The target was Craniofacial development protein 2-like from aphids (Aphididae), possibly a single domain of it. Its site consisted mostly of strands beside a short helical stretch, and the binder was a nanobody.

Target sequence: MDLCIGTWNVRSMYRTGTLTTVVSCLERYRLDITAVQEIRWDGSGSIKSQGNTILYSGGEKHERGVGFIIKDKFLPNVVKFEPISDRICYIEFKCKWFNIVIVNCYAPTEDKSEEVKMLFTMS

Starting nanobody: QVQLVESGGGLVQAGGSLRLSCAASGFTSRSYVMYWYRQAPGKEREWVAAILISIGSTEYADSVKGRFTISRDNAKNTVYLQMNSLKPEDTAVYYCYVYVYGDYWGQGTQVTVSA

This is the structural model for those sequences.
Amino acid sequence: MDLCIGTWNVRSMYRTGTLTTVVSCLERYRLDITAVQEIRWDGSGSIKSQGNTILYSGGEKHERGVGFIIKDKFLPNVVKFEPISDRICYIEFKCKWFNIVIVNCYAPTEDKSEEVKMLFTMS
Amino acid sequence: QVQLVESGGGLVQAGGSLRLSCAASGFTSRSYVMYWYRQAPGKEREWVAAILISIGSTEYADSVKGRFTISRDNAKNTVYLQMNSLKPEDTAVYYCYVYVYGDYWGQGTQVTVSA
């Protein structure tokens, strides 16, 4: 299984039409799972767009917000999603011989640092 | 320790409805995904529906979209599959499944849809 994972600070998907543009870019680059930052949606939940699903984690305001954009065909492989805060969330993704934990962290400082961490577990 | 127990299967006429339950015990995580799978005689086990417990999001296989609804009751640690407009091809053993530091399957519950 070839799995393409990326990260992208989208700088806001609050404005109408931005989500569609972002998903179109991901399809062009053939990304299967993308950790995204600065979504700026409140609350947590999911939204579907163009054969992809956005799992997101936000706060009470349209500030920060993190999530994952995942091709719909890979959703059955997602065995965990935890929307921890507007700065951190993770998924666990089931593969044939191991699972991948992808942690999406957005740093709270204005230096714009962000981290996506992967942890491999053998099953 | 982790246990999944399905119930609610039975015999029903085509066009009818059934509601399956999956009672989970032995873990308390709210981050897991609960799946329903099914296996018809002579076929491989296939995915039917999923619910992401943390956010309540649901996903469905194309063959059941619009007819089946997965839901949860977190207080009872139970997931349901409401099956409407049942067809003979829905006949199968239905299993619930979760990954919590390992694969856990229920024992299965038989659903039989007669013409």
């Amino acid at each position: 299984m070839d799995l393409c994972i990326g990260t992208w600070n989208v700088r806001s998907m609050y404005r109408t039409g931005t989500l569609t543009t972002v998903v179109s870019c991901l399809e062009r680059y053939r990304l299967d799972i993308t950790a995204v930052q600065e979504i700026r949606w409140d609350g947590s939940g999911s939204i579907k767009s163009q054969g992809n699903t956005i799992l997101y984690s936000g706060g009470e305001k349209h500030e920060r917000g993190v999530g994952f954009i995942i091709k719909d065909k890979f959703l059955p492989n997602v065995v965990k999603f935890e929307p921890i805060s507007d700065r951190i969330c993770y998924i666990e993704f089931k593969c044939k011989w191991f699972n991948i934990v992808i942690v999406n962290c957005y740093a709270p400082t204005e230096d714009k640092s962000e981290e996506v961490k992967m942890l491999f577990t053998m099953s | 320790q982790v246990q999944l127990v399905e119930s609610g299967g039975g015999l029903v006429q085509a066009g009818g409805s059934l509601r399956l339950s999956c009672a989970a015990s032995g873990f308390t995580s709210r981050s897991y995904v609960m799946y329903w799978y099914r296996q018809a005689p002579g076929k491989e086990r296939e995915w039917v529906a999923a619910i992401l417990i943390s956010i309540g999001s649901t996903e469905y296989a194309d063959s059941v979209k619009g007819r089946f609804t997965i839901s949860r009751d977190n207080a009872k640690n139970t997931v349901y599959l409401q099956m409407n407009s049942l067809k003979p091809e829905d006949t199968a053993v239905y299993y619930c499944y979760v990954y919590v530091y390992g694969d856990y399957w229920g024992q299965g519950t038989q659903v039989t849809v007669s013409a």

Numbering runs sequentially along each chain, without an antibody scheme. The target offered a hydrophobic surface (Leu55, Leu75, Pro76, Val78, Val79, Phe81) alongside charged residues (Lys48, Glu82, Glu92, Lys94). All structures and binding effects described here were computed, and none was measured. Each variant was compared with its parent, the best design up to that point.

The first swap took binder serine 31 to alanine. In CDR1, this serine had shared a backbone hydrogen bond with target Phe81 and rested against Glu82. Predicted binding was weaker. No reliable pose emerged, and the contacts did not explain why, since alanine could make the same backbone bond.

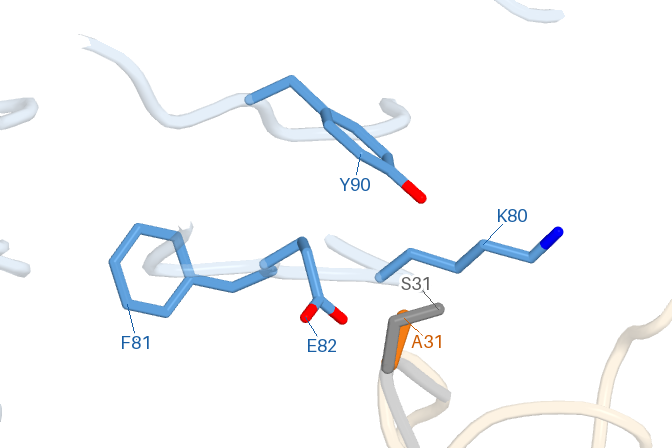
Serine 31 (old side chain, gray) to alanine (new, orange), with target Phe81 and Glu82 (blue). The close-ups each come from a single predicted structure, whose polar contacts are dashed; the text goes by what most predictions agree on, which may be fewer bonds.

A triple variant changed binder serine 31 to aspartate, tyrosine 99 to lysine and aspartate 103 to glutamate. In CDR3, Tyr99 had touched target Val79 and Glu92 and hydrogen-bonded to Asn99, while Asp103 had formed a salt bridge with target Lys94. Predicted affinity decreased. The binder's placement was uncertain, and no single swap could be blamed.

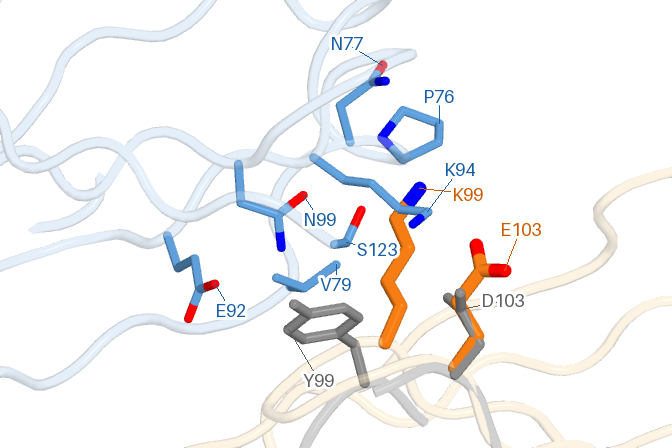
Tyrosine 99 to lysine and aspartate 103 to glutamate, overlaid on the parent's pose near target Glu92 and Lys94.

Next, binder valine 33 went to proline, leucine 52 to aspartate and serine 54 to proline. Val33 and Ser54 had hydrogen-bonded to the target backbone at Val79 and Phe81, respectively, and Leu52 had lain against target Leu55 and Phe81. The modelled interaction got weaker, with no dependable pose. Proline cannot donate hydrogen bonds, and aspartate probably suited the hydrophobic patch poorly.

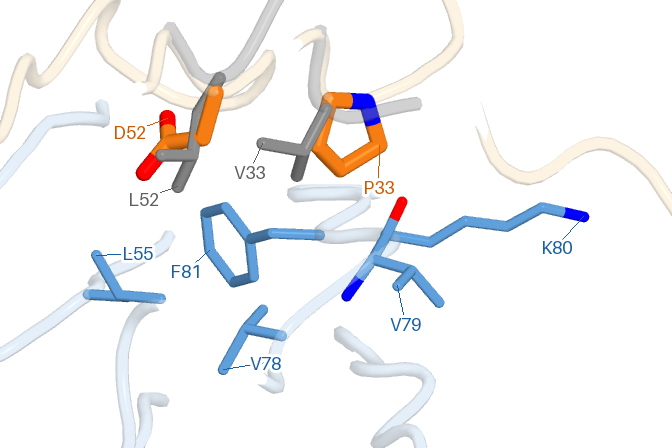
Valine 33 to proline and leucine 52 to aspartate, overlaid on the parent's pose near target Leu55, Val79 and Phe81.

Binder serine 31, beside target Phe81 and Glu82, was then changed to asparagine. Predicted binding weakened. The model settled on no clear arrangement, leaving the cause open.

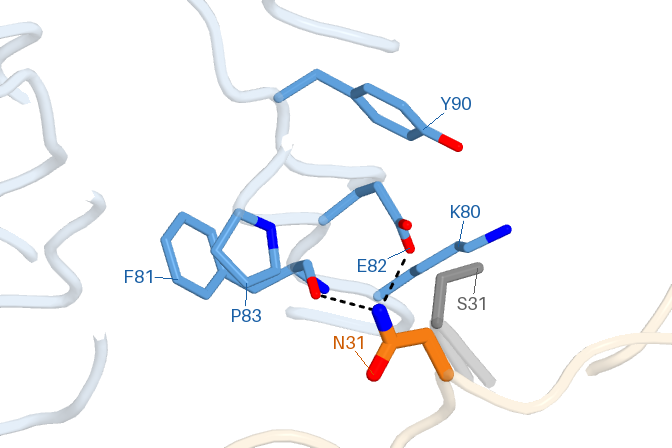
Serine 31 to asparagine, with target Phe81 and Glu82.

Another variant took binder tyrosine 35 to valine. This CDR1 tyrosine had covered target Pro76 and hydrogen-bonded to the backbone of Pro76 and Val78. Predicted affinity fell, and the pose became uncertain. Valine presumably lacked both the reach and the polar group for those bonds.

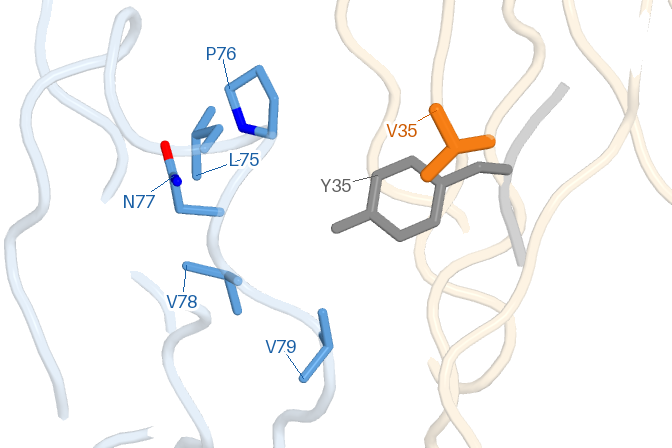
Tyrosine 35 to valine, with target Pro76 and Val78.

Binder serine 31 to valine again altered the residue paired with target Phe81. Predicted binding was stronger, and this variant became the parent. Val31 itself made no lasting contact, but binder Arg30 gained a salt bridge with target Glu82, and binder Tyr32 settled against target Lys80 and Glu82. This rearrangement apparently outweighed the loss of hydrogen bonds from binder Val33 and Ser57 to target Val79 and Ser46, and of binder Ser54's contact with target Pro83.

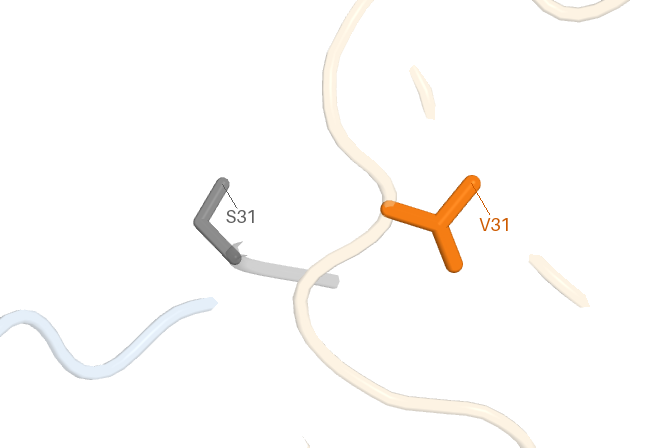
Serine 31 to valine, with the old binder overlaid on the new pose and no target residue near enough to draw.

In CDR2, binder leucine 52, now touching target Leu55, went to tyrosine. The modelled interaction got much weaker. No convincing pose remained, perhaps because the larger ring did not fit the patch.

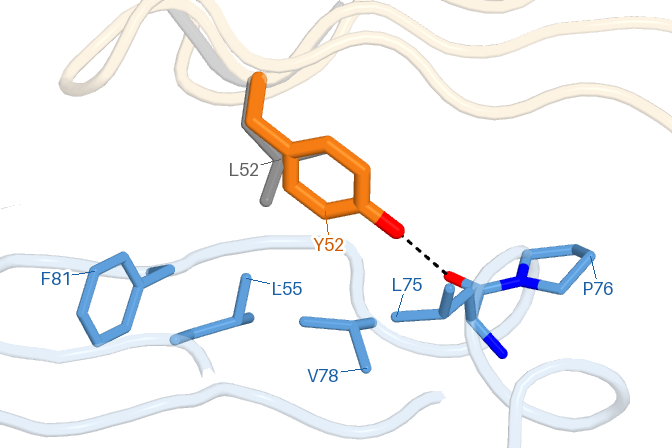
Leucine 52 to tyrosine, with target Leu55 and Phe81.

Binder tyrosine 35 to phenylalanine removed the hydroxyl from a residue that lay on target Pro76 and bonded to the Val78 backbone. Predicted affinity decreased sharply. The binder could not be placed reliably, suggesting that a ring without the hydrogen bond was insufficient.

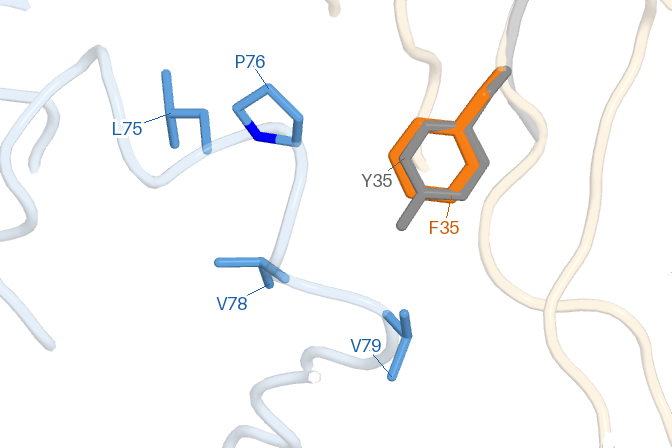
Tyrosine 35 to phenylalanine, overlaid on the parent's pose near target Pro76 and Val78.

Binder tyrosine 35 to histidine put a smaller, nitrogen-containing ring at the same spot. Predicted binding was much stronger, and His35 joined Val31 in the parent. Histidine kept both the packing against target Pro76 and the bond to Val78, while binder Val33 gained contact with target Val78. A compact ring that could still hydrogen-bond may have allowed a closer fit.

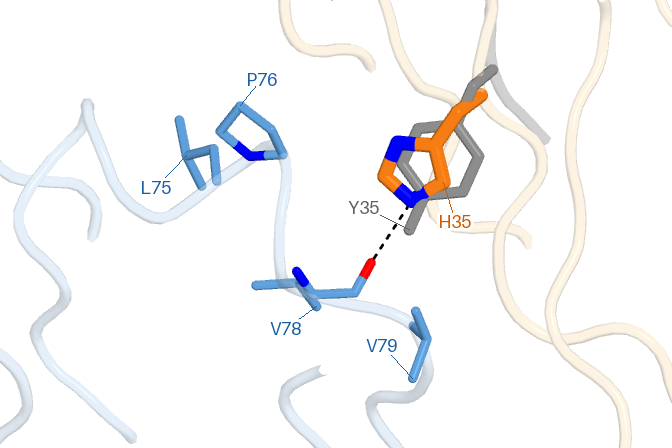
Tyrosine 35 to histidine, with target Pro76 and Val78.

Binder valine 33 to leucine, isoleucine 55 to arginine and tyrosine 99 to phenylalanine came together. On the target, the valine had touched Val78 and Val79; the CDR2 isoleucine Ser44, Gly45, Phe81 and Pro83; and the tyrosine Val79 and Asn99. Predicted affinity dropped steeply, and no clear pose formed. Crowding at 33 or charge at 55 was a plausible cause, though neither was isolated.

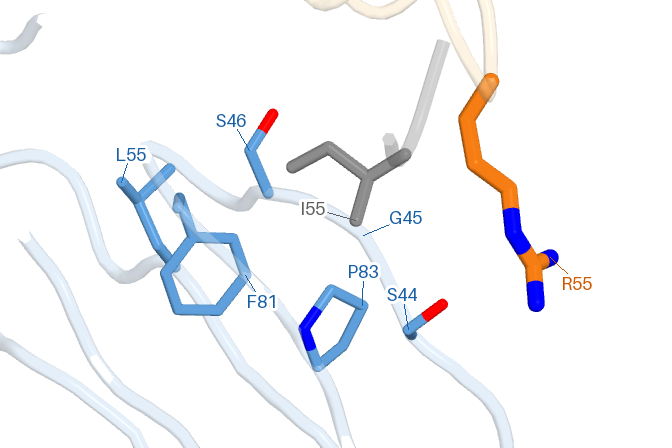
Isoleucine 55 to arginine, overlaid on the parent's pose near target Ser44, Gly45 and Phe81.

Another combination changed binder arginine 30 to lysine, histidine 35 to tryptophan and glutamate 59 to asparagine. Arg30 had paired with target Glu82, His35 had met target Pro76 and Val78, and Glu59 had paired with target Lys48 while touching Leu75. The modelled interaction became far weaker. Lys30 kept its salt bridge, but Trp35 bonded to the target backbone at Pro76 instead of Val78, and Asn59 replaced the Lys48 salt bridge with a hydrogen bond. Binder Ser57 regained target Ser46, while binder Val33 lost target Val78. The bulkier ring, the missing charge or both may have been responsible.

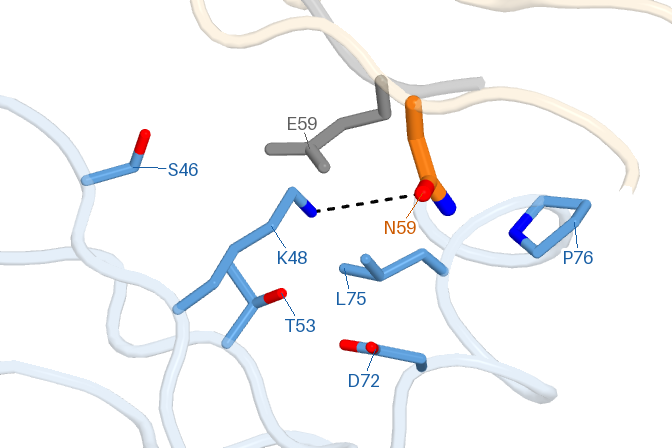
Glutamate 59 to asparagine, with target Lys48 and Leu75.

Binder valine 33 to phenylalanine, isoleucine 55 to tryptophan and tyrosine 99 to threonine altered side chains lying around target Val79 and Phe81. Predicted binding was much weaker. Without a trustworthy pose, crowding by the two new rings and lost packing at 99 could not be told apart.

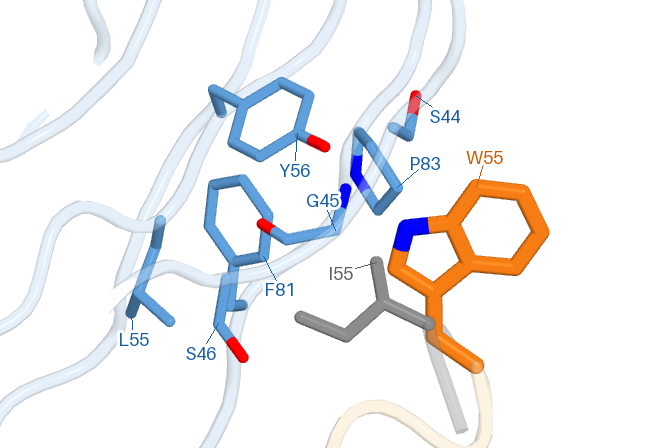
Isoleucine 55 to tryptophan, with target Gly45, Phe81 and Pro83.

Binder isoleucine 55 to glycine removed the side chain spanning target Ser44, Gly45, Phe81 and Pro83. A large decrease in predicted affinity followed, with no settled placement. The isoleucine's packing probably mattered, although glycine may also have loosened the loop.

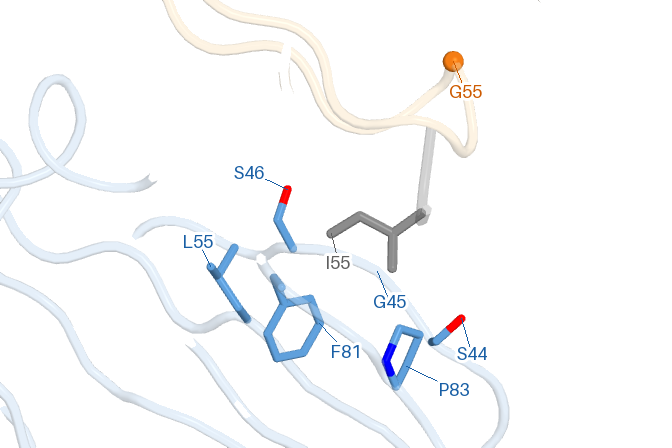
Isoleucine 55 to glycine, overlaid on the parent's pose near target Ser44, Phe81 and Pro83.

Binder arginine 30 then went to lysine, valine 33 to proline and isoleucine 55 to tyrosine. Their target partners had included Glu82, Val79 and Phe81, respectively. Predicted binding weakened greatly, and the pose was unresolved. Proline may have distorted CDR1, or tyrosine may have been too large.

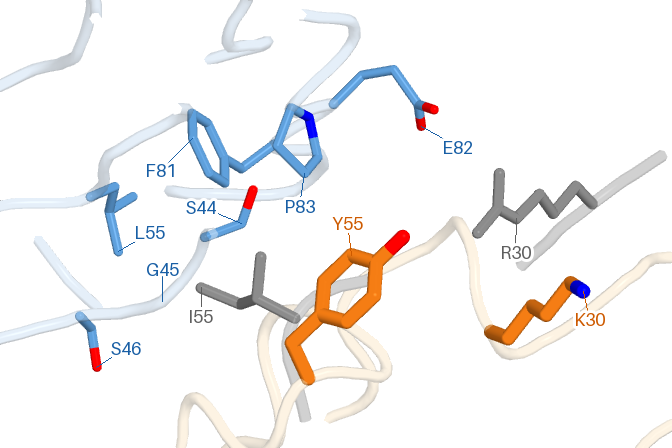
Isoleucine 55 to tyrosine and arginine 30 to lysine, with target Phe81, Glu82 and Pro83.

Binder tyrosine 99 to leucine replaced the residue that leaned on target Val79 and hydrogen-bonded to target Asn99. The modelled interaction got much weaker, with no reliable pose. Either the ring or its hydroxyl might have been needed.

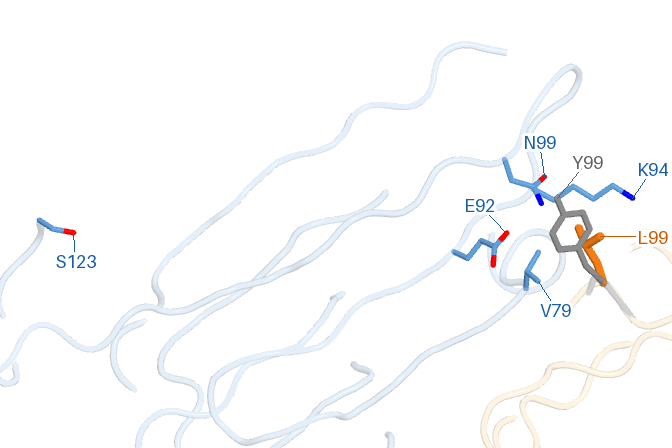
Tyrosine 99 to leucine, with target Val79 and Asn99.

Binder tyrosine 99 to phenylalanine removed only the hydroxyl from that residue. Predicted affinity was essentially unchanged, so the parent kept tyrosine. Phe99 lost the hydrogen bond but lay against target Val79, Lys94 and Asn99, which pointed to the aromatic ring as the important part.

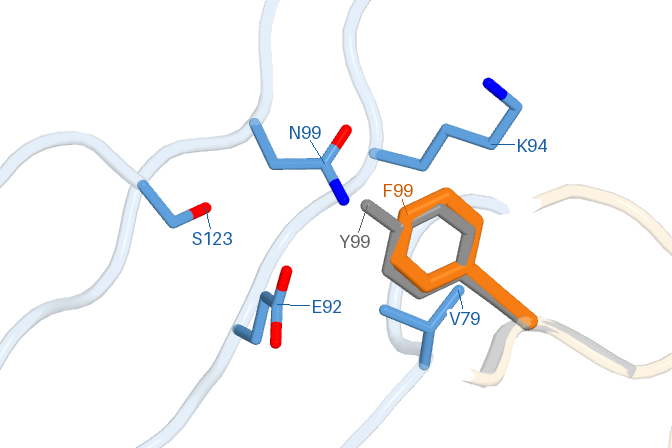
Tyrosine 99 to phenylalanine, with target Val79, Lys94 and Asn99.

The next variant took binder leucine 52 to valine, serine 57 to tyrosine and tyrosine 99 to asparagine. On the target, the leucine had contacted Leu55, the serine had only grazed Ser46, and the tyrosine had met Val79 and Asn99. Predicted binding was far weaker, and the placement was doubtful. Losing the ring at 99 was one likely cause, though the other swaps may have contributed.

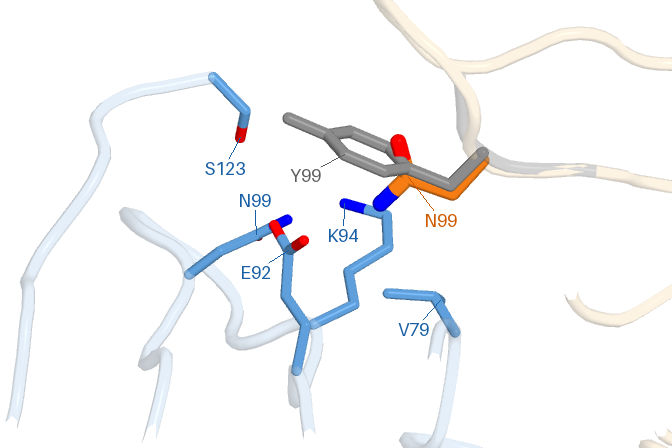
Tyrosine 99 to asparagine, overlaid on the parent's pose near target Val79 and Asn99.

Binder aspartate 103, the salt-bridge partner of target Lys94, was changed to tyrosine. Predicted affinity decreased greatly. Tyr103 still rested against the lysine, but packing apparently could not replace charge pairing.

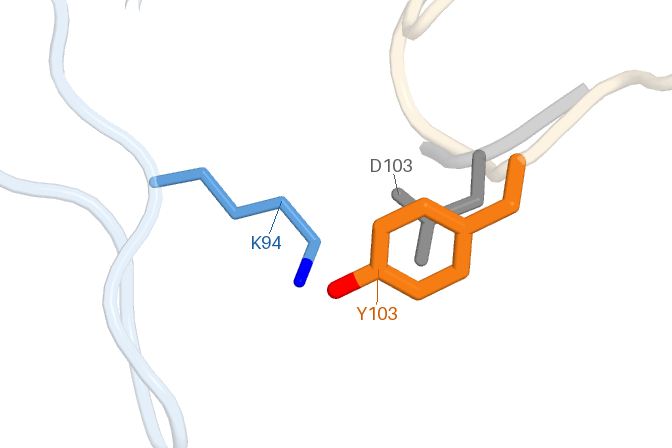
Aspartate 103 to tyrosine, with target Lys94.

Binder valine 31 to alanine, tyrosine 32 to alanine and tyrosine 99 to phenylalanine were made together. Val31 had lacked a steady partner, Tyr32 had touched target Lys80 and Glu82, and Tyr99 had met target Val79 and Asn99. The modelled interaction got stronger, and all three swaps were kept. Ala31 formed a backbone hydrogen bond with target Phe81 and touched Glu82, Ala32 only brushed target Val79, and Phe99 lay against target Val79, Glu92 and Asn99. Binder Val33 regained its backbone bond to target Val79 and reached Lys80, while binder Leu52 again met target Phe81. Smaller side chains may have let CDR1 lie closer along the target strand. No swap could be credited alone, and since Ala31 had weakened predicted binding in the starting design, its effect probably depended on its neighbours.

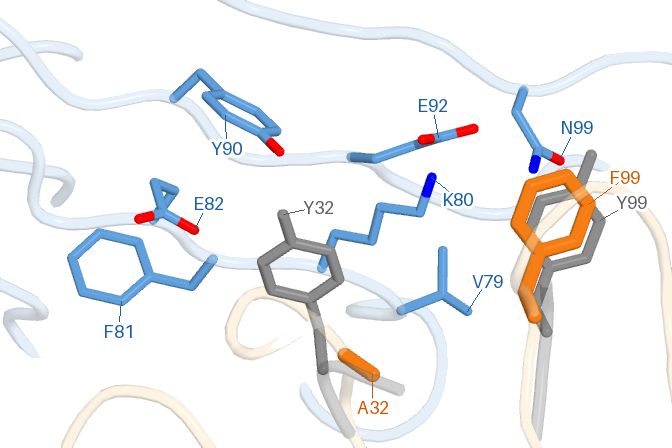
Tyrosine 99 to phenylalanine and tyrosine 32 to alanine, with target Val79, Lys80, Glu82 and Glu92.

That variant was the best overall, with much stronger predicted binding than the start and a confidently modelled interface. It differed from the starting nanobody by Ala31, Ala32, His35 and Phe99.

Final nanobody: QVQLVESGGGLVQAGGSLRLSCAASGFTSRAAVMHWYRQAPGKEREWVAAILISIGSTEYADSVKGRFTISRDNAKNTVYLQMNSLKPEDTAVYYCYVFVYGDYWGQGTQVTVSA

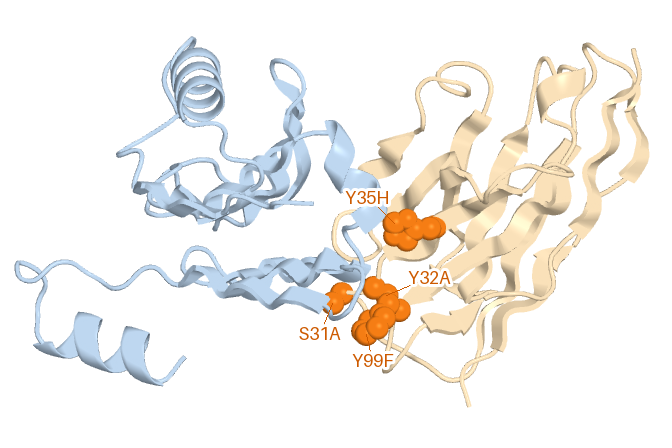
The final complex, with the target pale blue, the binder pale orange and side chains that differ from the start as orange spheres.

For this target, the predictions favored a binder whose backbone at 31 and 33 paired with target Phe81 and Val79, with alanines together at 31 and 32 and valine at 33. They favored a compact, hydrogen-bonding histidine at 35 against target Pro76 and Val78, leucine at 52 and isoleucine at 55 around target Phe81, and an aromatic ring at 99 over target Val79. Binder Arg30, Glu59 and Asp103 complemented target Glu82, Lys48 and Lys94, although only Asp103 was tested alone. The predictions disfavored losing the hydrogen bond at 35, the side chain at 55, the ring at 99 or the charge at 103, as well as tyrosine at 52. On the less direct evidence of combined swaps, they also argued against prolines at 33 and 54, and against added bulk or charge in the hydrophobic centre.